# Editing an antibody Fv against an AsnC/Lrp ligand-binding domain

The target, an AsnC/Lrp-type transcription regulator ligand-binding domain protein: MTKNAGKIYLLINTEIGKERYVRDELRKLEHVNSADMITGRYDIIATLEGESVGEIFATVINSIRAIKGIVRTETNVVFN

The starting Fv: VH: EVQLQQSGPELVKPGASVKVSCKASGYTYTGYEIYWVKQNHGESLEWIAYIIFAKGEAFYNQKFQGKATVTLDKSSSTAFMHLNSLTSEDSAVYYCARRDLTALFWGQGTLVTVSA VL: QAVVTQESALTTSPGETVTLTCRSSTGAVAAEYEVNWVQEKPDHLFSGLIGVFGERMPGVPARFSGSLTGDKAVLTITGAQTEDEAIYFCALFNSDSAVFGGGTKLTVL

Co-folded model of the target and the binder:
């Protein structure tokens, strides 16, 4: 595949007690390659991949916003 | 507002196969699962399988491995369940159920009758 | 390979409060599963009642409420009505499987 395909790490904080639910809902979405509960400042890290960053968000942003229990997100675009 | 429309009743012979469809409408969210459920005449419900719409990945109850195969047509938002090698024990009402975020929506059921 | 247990039958009267329970053989309902409550009315009419976080599905009367604690899920009908006569199932979901309780037949006399 192309070396400039879009890749994003999404860092997520959740409401207390909704970490597993949010992780599992993220895993069901188009372009979400992985979602894992983690330690530290954030509760979940997700990896998103697609043909471009623009396509990724155009496809899934509203779906992510529909997941109950997300408090904040931080988007880290991968560049090379 | 989500509606699940299943295909009509099937009357089939032992040893035959049947394919049940479940078409979802009225919603644009794509992060859902379609479950297939068997209701026996004793009122019990058994999970058969589920498929993740966005990924096309299916998961099966071990009891139904080899009996059921579930597939998905994304362009028509239609899920399918294929049951093979039917016997009288497969006679039941089969449901699709859609699991959206926190919600569960049900199809109307498909009666499958296996009669010699 | 969890077994999910519900009361097989309950009888109540209009206006009474009734509580239905749902337990897993593993004892870890809240920790392991997402739980929905489902109503079956005559002619195999299934509809979702209570969502994963205890919220009522659209159109479900306020008398229905759900809660989830360590080893059980609870459906409460506060002020039962004759139209609430139905079979009630709990549905337990995790990433690998789904398990249904055996259903509770609620009679309202």
């Amino acid at each position: 595949m192309t070396k400039n395909a879009g890749k994003i790490y999404l860092l997520i904080n959740t409401e207390i007690g909704k970490e597993r639910y949010v992780r599992d809902e993220l895993r069901k979405l188009e372009h979400v390659n992985s979602a894992d509960m983690i330690t530290g400042r954030y509760d979940i890290i997700a990896t998103l991949e697609g043909e471009s960053v623009g396509e990724i968000f155009a496809t899934v942003i509203n779906s992510i916003r529909a997941i109950k229990g997300i408090v904040r997100t931080e988007t880290n675009v991968v560049f090379n | 507002e989500v509606q699940l429309q299943q295909s009509g009743p099937e009357l089939v012979k032992p040893g035959a196969s049947v394919k049940v469809s479940c078409k979802a409408s009225g919603y644009t969210y794509t992060g859902y699962e379609i479950y297939w459920v068997k209701q026996n005449h004793g009122e019990s419900l058994e999970w058969i399988a589920y498929i993740i719409f966005a990924k096309g990945e299916a998961f099966y109850n071990q009891k139904f491995q080899g009996k059921a195969t579930v597939t998905l047509d994304k362009s028509s938002s239609t899920a399918f369940m294929h049951l093979n090698s039917l016997t009288s024990e497969d006679s039941a009402v089969y449901y699709c159920a859609r699991r959206d975020l926190t919600a569960l929506f049900w199809g109307q059921g498909t009666l499958v009758t296996v009669s010699a | 390979q969890a077994v999910v247990t519900q009361e097989s039958a309950l009888t109540t009267s209009p206006g009474e409060t009734v509580t239905l329970t749902c337990r897993s053989s593993t004892g870890a309902v809240a920790a392991e599963y997402e739980v929905n409550w489902v109503q079956e009315k005559p002619d195999h009419l299934f509809s979702g009642l209570i969502g994963v976080f205890g919220e009522r599905m659209p159109g479900v009367p306020a008398r229905f409420s759900g809660s989830l604690t360590g080893d059980k899920a609870v459906l409460t009908i506060t002020g039962a009505q004759t139209e609430d006569e139905a079979i009630y199932f709990c549905a337990l979901f995790n990433s690998d499987s789904a398990v249904f309780g055996g259903g509770t037949k609620l009679t309202v006399l």

The site is largely helical. One stretch of the target presents R20, Y21, R23, D24, E25, R27 and K28, flanked by loop residues G17, K18, L29, E30 and V32. Another contributes helical S63 and A66, followed by I67 and K68 in a loop.

Every complex here is a computer model, and every outcome is a prediction rather than a measurement. Binder residues carry VH or VL and are numbered sequentially along each chain; residues without a chain label belong to the target. Each mutant is compared with the baseline, the best design so far.

## VH G31→I and VH L101→F

VH G31, in CDR-H1, grazes E25, K28 and L29, while VH L101, in CDR-H3, rests against A66 and I67. With both enlarged, the modelled interface deteriorates sharply. The mutant has no reliable placement on the target. Crowding is plausible, since a glycine this close to the surface may leave little room for a branched side chain.

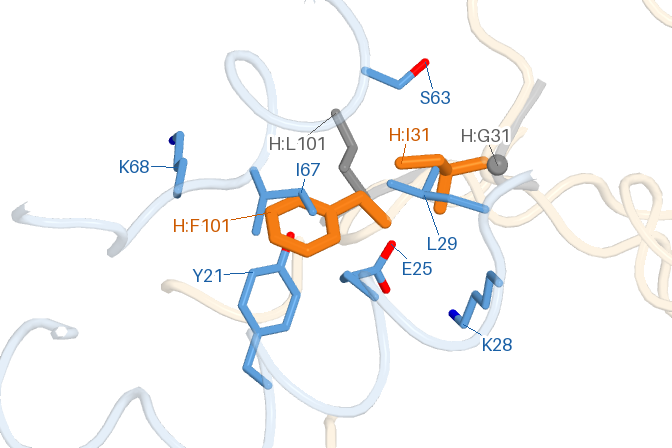
VH G31→I and VH L101→F on the baseline pose near E25, K28 and I67, with old side chains gray, new ones orange and target residues blue. Throughout, dashed lines are the polar contacts of just the one model drawn; the description keeps to bonds found in a majority of the models.

## VH Y29→W and VH L101→H

VH Y29, in CDR-H1, lies against S63, beside the A66/I67 patch that VH L101 covers. This pair makes the modelled interface deteriorate badly, leaving the pose uncertain. Histidine may be too polar for that patch, or tryptophan too broad for its place.

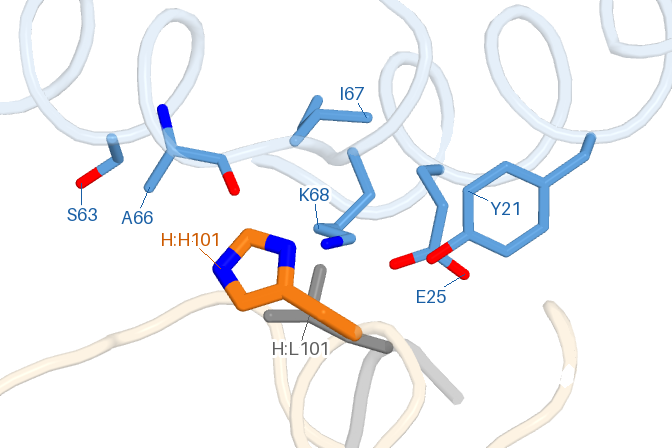
VH L101→H near Y21, A66 and I67.

## VH G31→D and VH K55→D

VH G31 sits near E25, and VH K55, in CDR-H2, hydrogen-bonds to the backbone of R27 and V32. The modelled interface deteriorates greatly, and no dependable pose emerges. Aspartate cannot replace lysine as a donor to backbone carbonyls, and at VH 31 it probably adds both bulk and an unwelcome charge.

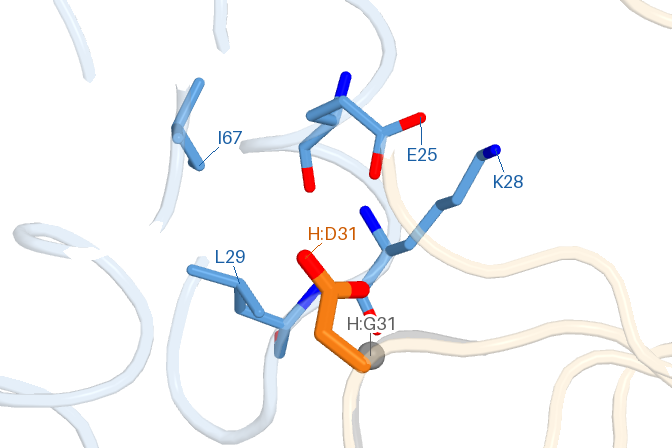
VH G31→D on the baseline pose near E25, K28 and L29.

## VH R99→Y and VH L101→Y

Within CDR-H3, VH R99 sits near the like charge of K28, and VH L101 contacts A66 and I67. A large deterioration of the modelled interface follows, with no trustworthy pose. Any relief from repulsion may be outweighed by the difficulty of fitting two rings into this loop.

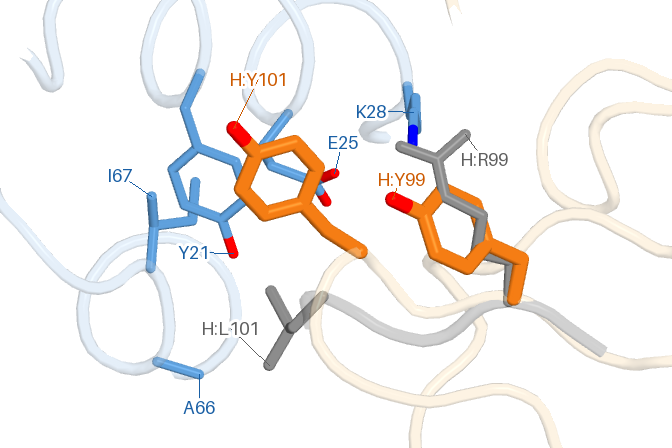
VH R99→Y and VH L101→Y on the baseline pose near E25, K28, A66 and I67.

## VH A54→R and VL F53→Y

VH A54, in CDR-H2, touches E30, and VL F53, in CDR-L2, nestles among K18, Y21 and K68. The modelled interface deteriorates severely, and the binder's position becomes uncertain. Arginine could in principle pair with E30, but its length, or the tyrosine's added hydroxyl, may not fit.

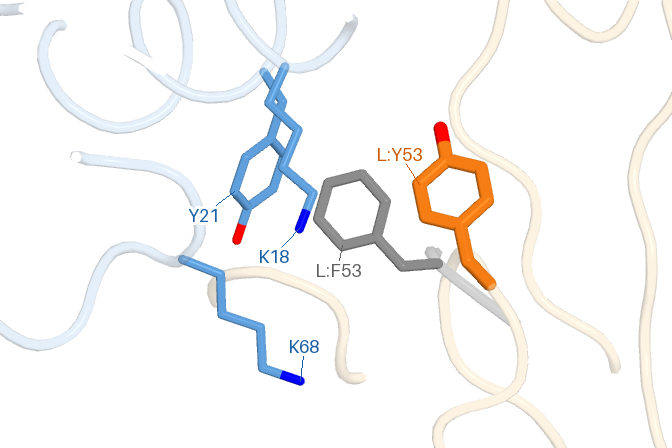
VL F53→Y on the baseline pose near K18, Y21 and K68.

## VL Y33→L and VL E34→D

In CDR-L1, VL Y33 has no persistent target contact, while VL E34 leans on Y21 close to acidic D24 and E25. The modelled interface improves, and this mutant becomes the baseline.

VL D34 forms a salt bridge with R20, which VL L33 just brushes. Elsewhere, VH T102 gains a backbone hydrogen bond to Y21, VL V52 meets Y21, and VL E55 meets K68. The shorter acid probably trades repulsion for attraction, although the leucine may also help the loop settle.

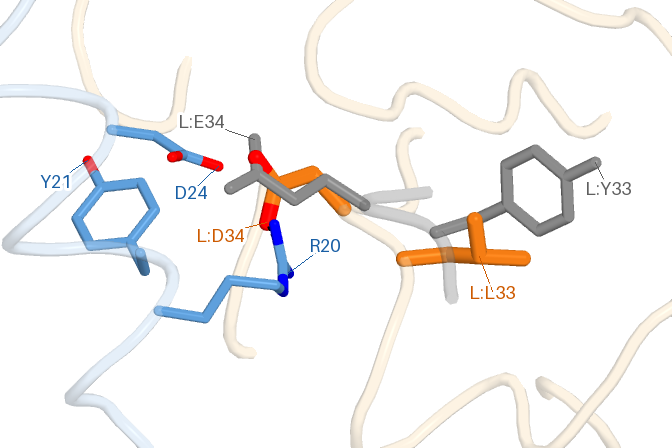
VL Y33→L and VL E34→D near R20, Y21 and D24.

## VH E33→T and VL A31→G

VH E33, in CDR-H1, lies along K28 and forms a salt bridge with it; VL A31, in CDR-L1, skims R20. Again the modelled interface improves, and both edits carry forward.

VH T33 keeps only a light touch on K28, but VL G31 makes a backbone hydrogen bond to R20, and VH R99 now pairs with E25. Losing the methyl group may let CDR-L1 approach more closely. An existing salt bridge can evidently be dispensable, perhaps because exposed charges are already well served by water.

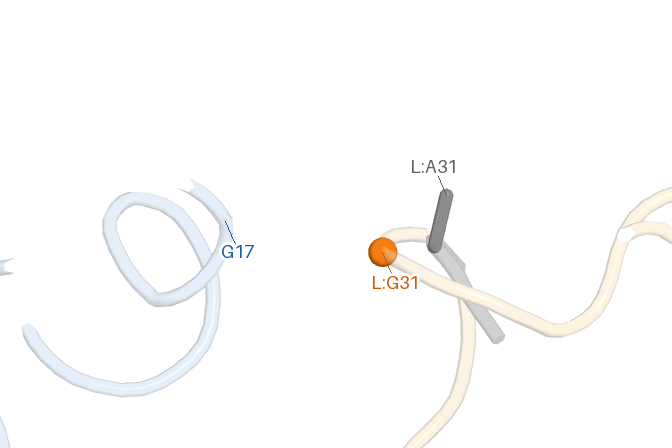
VL A31→G near G17.

## VH Y29→L and VL S95→V

VH Y29 contacts S63, and VL S95, in CDR-L3, only grazes D24. Here the modelled interface deteriorates markedly.

VH L29 merely brushes N62, S63 and A66, and VL V95 adds nothing at D24. Some packing appears at K28 and E25, but the VH R99 salt bridge and the hydrogen bonds from VH T102 and VL G31 disappear. Losing the tyrosine's support may shift the whole Fv.

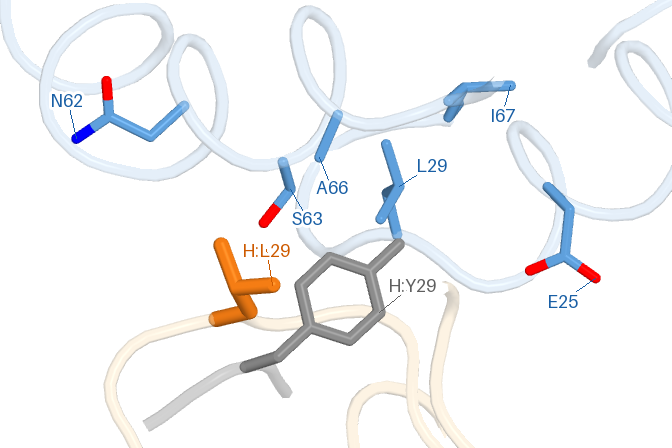
VH Y29→L near N62, S63 and A66.

## VL S95→E and VL S97→Y

Both serines belong to CDR-L3, where VL S95 skims D24 and VL S97 makes no lasting contact. With these edits the modelled interface improves, giving a new baseline.

VL E95 lies against D24 and reaches R27 for a salt bridge, which seems to outweigh having like charges close together. VH T33 settles onto K28, while VH R99 loses E25. VL Y97 stays off the target, so glutamate is the likelier contributor, though it is not tested alone.

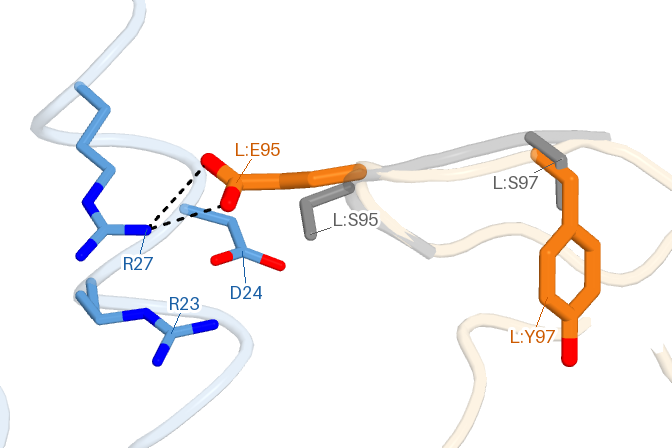
VL S95→E and VL S97→Y near R23, D24 and R27.

## VH I52→F and VH L101→F

VH I52, in CDR-H2, rests on K28. VH L101 covers A66 and I67 and, in this baseline, has a backbone hydrogen bond to Y21. The modelled interface deteriorates steeply.

Both rings keep their predecessors' packing partners, but the VH 101 hydrogen bond goes and VH Y29 leaves A66. VH T33 switches to hydrogen bonding with K28, and VL E95 gains a salt bridge with R23. The rings may displace their neighbours, though the contacts hardly explain so large a loss.

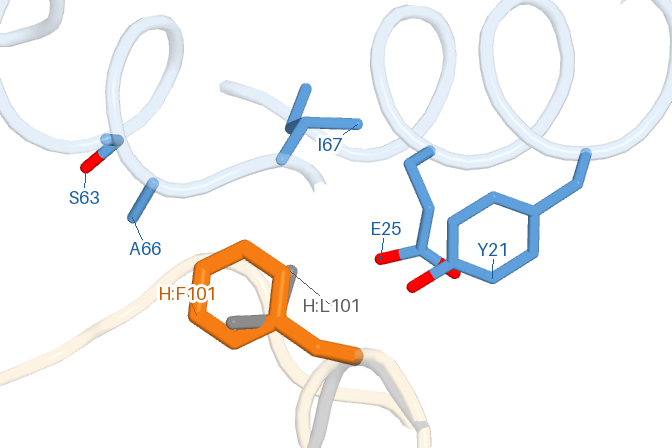
VH L101→F near Y21, A66 and I67.

## VH Y29→Q and VL G31→H

VH Y29 now lies across S63 and A66 and hydrogen-bonds to the S63 backbone, while VL G31 bonds to R20. The result is a much deteriorated modelled interface.

VH Q29 scarcely reaches S63, and VL H31 only brushes G17. Backbone hydrogen bonds from VH L101 and VH T102 to Y21, and from VL E32 to R20, vanish. VL E95 gains R23, but VL D34 ends up near the like charge of E25. Glutamine probably lacks the needed flat surface, and histidine may push CDR-L1 away.

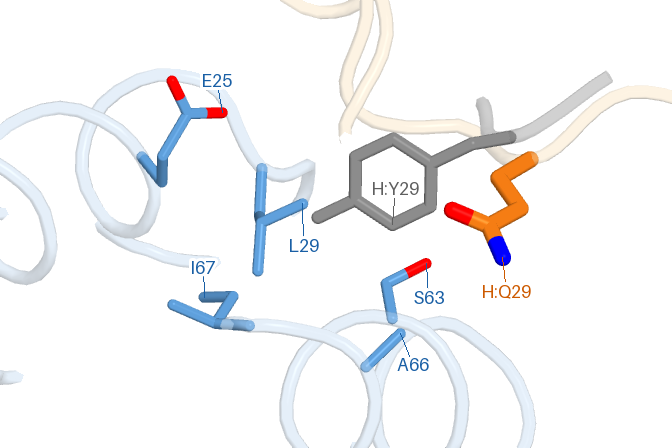
VH Y29→Q near S63, A66 and I67.

## VH T30→I and VL F53→H

VH T30, in CDR-H1, lightly touches S63, and VL F53 contacts K18, Y21 and K68. The modelled interface deteriorates.

VH I30 only skims T59 and S63. VL H53 keeps K18 and Y21 but loses K68, and the VH L101 hydrogen bond goes, although VH R99 regains E25. A smaller, more polar ring probably fills this space less well.

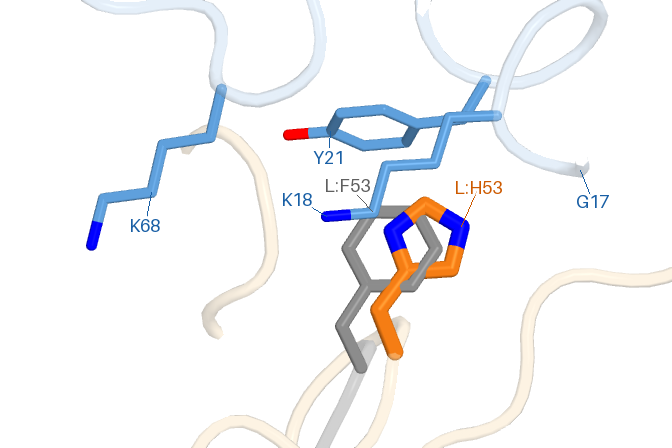
VL F53→H near K18, Y21 and K68.

## VL F53→N and VL E95→A

VL F53 sits among Y21 and its neighbouring lysines, and VL E95 pairs with R27. Shortening both makes the modelled interface deteriorate heavily.

VL N53 retains only K68, and VL A95 just grazes D24. VH L101 picks up E25, but it and VH T102 lose their bonds to Y21, and VH Y29 leaves A66. Removing aromatic packing and a salt bridge together likely loosens the whole fit.

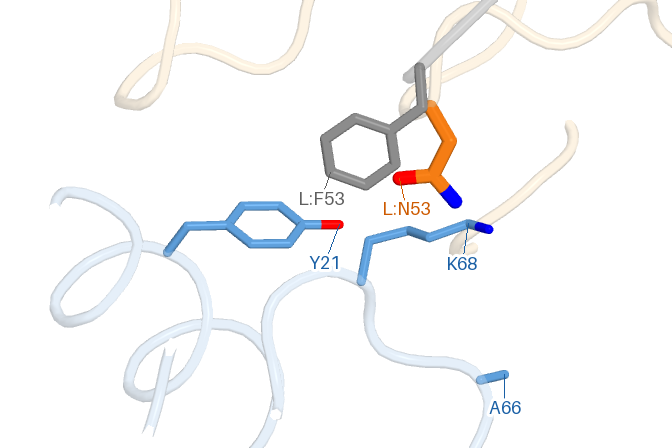
VL F53→N near Y21, A66 and K68, with the baseline binder overlaid on the mutant's pose.

## VH I52→W and VH L101→V

VH I52 contacts K28, and VH L101 spans A66 and I67 while bonding to Y21. In this mutant the modelled interface deteriorates.

VH W52 reaches R27 as well as K28, and VH T33 trades packing for a hydrogen bond to K28. VH V101 keeps A66 and I67, yet neither it nor VH T102 bonds to Y21, and VH Y29 loses A66. Valine's branching next to the backbone may alter how CDR-H3 sits.

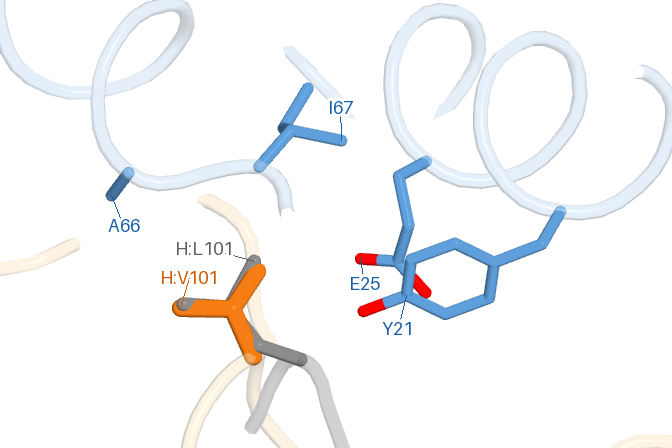
VH L101→V near Y21, A66 and I67.

## VH G31→F and VL F53→L

VH G31 lies close to E25, K28 and L29, and VL F53 rests on K18, Y21 and K68. The modelled interface deteriorates drastically, with no credible pose. Every substitution tried at VH 31 accompanies this result, which suggests tight space, though each comes with a second edit.

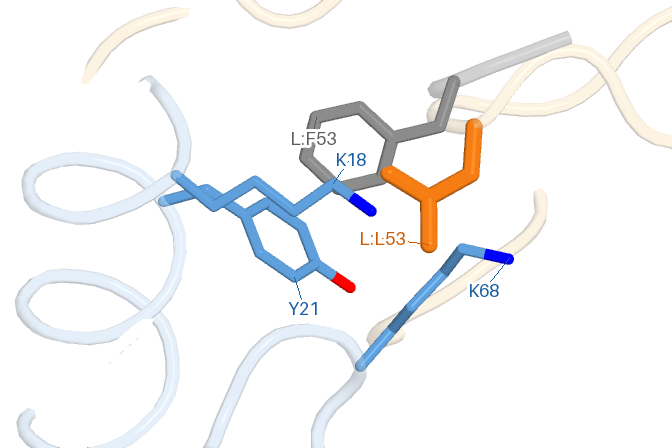
VL F53→L on the baseline pose near K18, Y21 and K68.

## VH T33→Y and VL D34→W

VH T33 touches K28, and VL D34 forms its salt bridge with R20. With aromatics at both positions, the modelled interface deteriorates strongly and the pose is unresolved. Tryptophan cannot supply the charge, and either ring may crowd the helix.

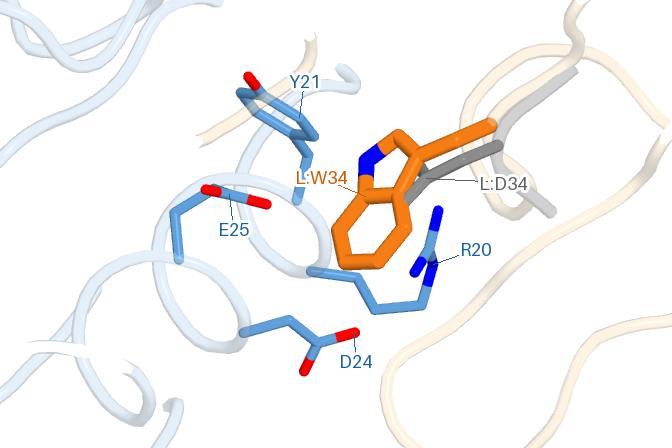
VL D34→W on the baseline pose near R20, Y21, D24 and E25.

## VH T33→S and VH L101→I

VH T33 rests against K28, and VH L101 contacts Y21, A66 and I67. The edits are conservative, yet the modelled interface deteriorates substantially.

VH S33 hardly meets K28, and VH I101 lies on E25 and A66 without I67. The CDR-H3 bonds to Y21 disappear, as does packing by VH Y29 on A66 and VL E95 on D24. Isoleucine matches leucine in size, so shape may matter here, along with threonine's lost methyl group.

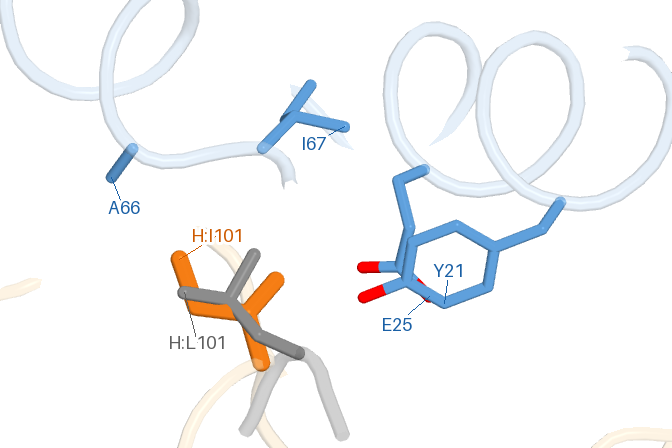
VH L101→I near Y21, E25, A66 and I67.

## VH L101→R and VL F53→R

VH L101 and VL F53 provide nonpolar contact with A66 and I67, and with K18, Y21 and K68, respectively. The modelled interface deteriorates greatly, and no convincing pose remains. Arginine probably suits neither a hydrophobic patch nor a place between lysines.

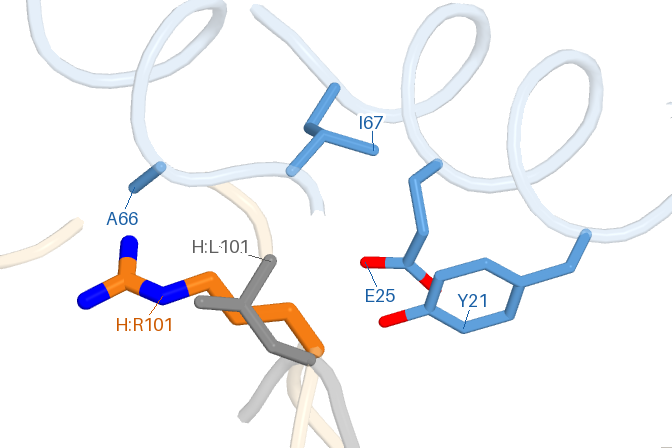
VH L101→R near Y21, E25, A66 and I67.

## What this target wants from a binder

The best design combines VH E33→T with VL A31→G, Y33→L, E34→D, S95→E and S97→Y. Its modelled interface is confidently placed and much improved over the start.

Its sequence: VH: EVQLQQSGPELVKPGASVKVSCKASGYTYTGYTIYWVKQNHGESLEWIAYIIFAKGEAFYNQKFQGKATVTLDKSSSTAFMHLNSLTSEDSAVYYCARRDLTALFWGQGTLVTVSA VL: QAVVTQESALTTSPGETVTLTCRSSTGAVAGELDVNWVQEKPDHLFSGLIGVFGERMPGVPARFSGSLTGDKAVLTITGAQTEDEAIYFCALFNEDYAVFGGGTKLTVL

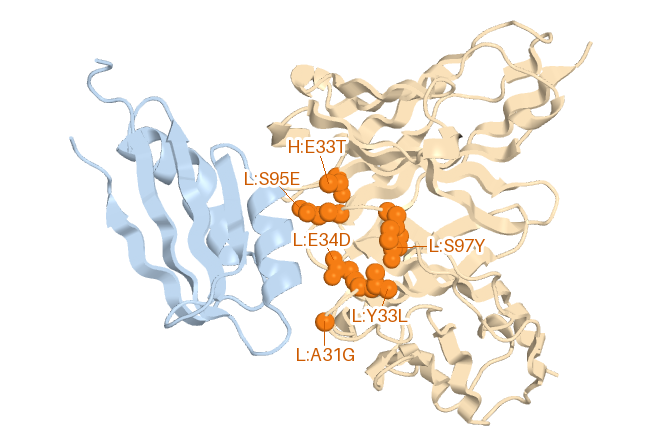
The whole final complex, with the target pale blue, the binder pale orange and side chains that differ from the start as orange spheres.

The predictions favor acids that can reach the target's basic residues: VL D34 for R20, VL E95 for R27 and VL E55 for K68. They also favor closely fitted packing, with phenylalanine at VL 53 among K18, Y21 and K68, leucine at VH 101 on A66 and I67, and tyrosine at VH 29 on S63 and A66. Compact VH T33 and VH I52 suit K28, and VH K55 supplies a donor for the backbone of R27 and V32.

The models prefer glycine at position 31 of both chains, and close backbone approach by CDR-H3 to Y21 and CDR-L1 to R20. They argue against extra bulk near K28, against replacing VH Y29, VH L101 or VL F53 even with similar residues, and against gaining one contact at the expense of those backbone hydrogen bonds. Because all edits come in pairs, each single-position preference remains an inference.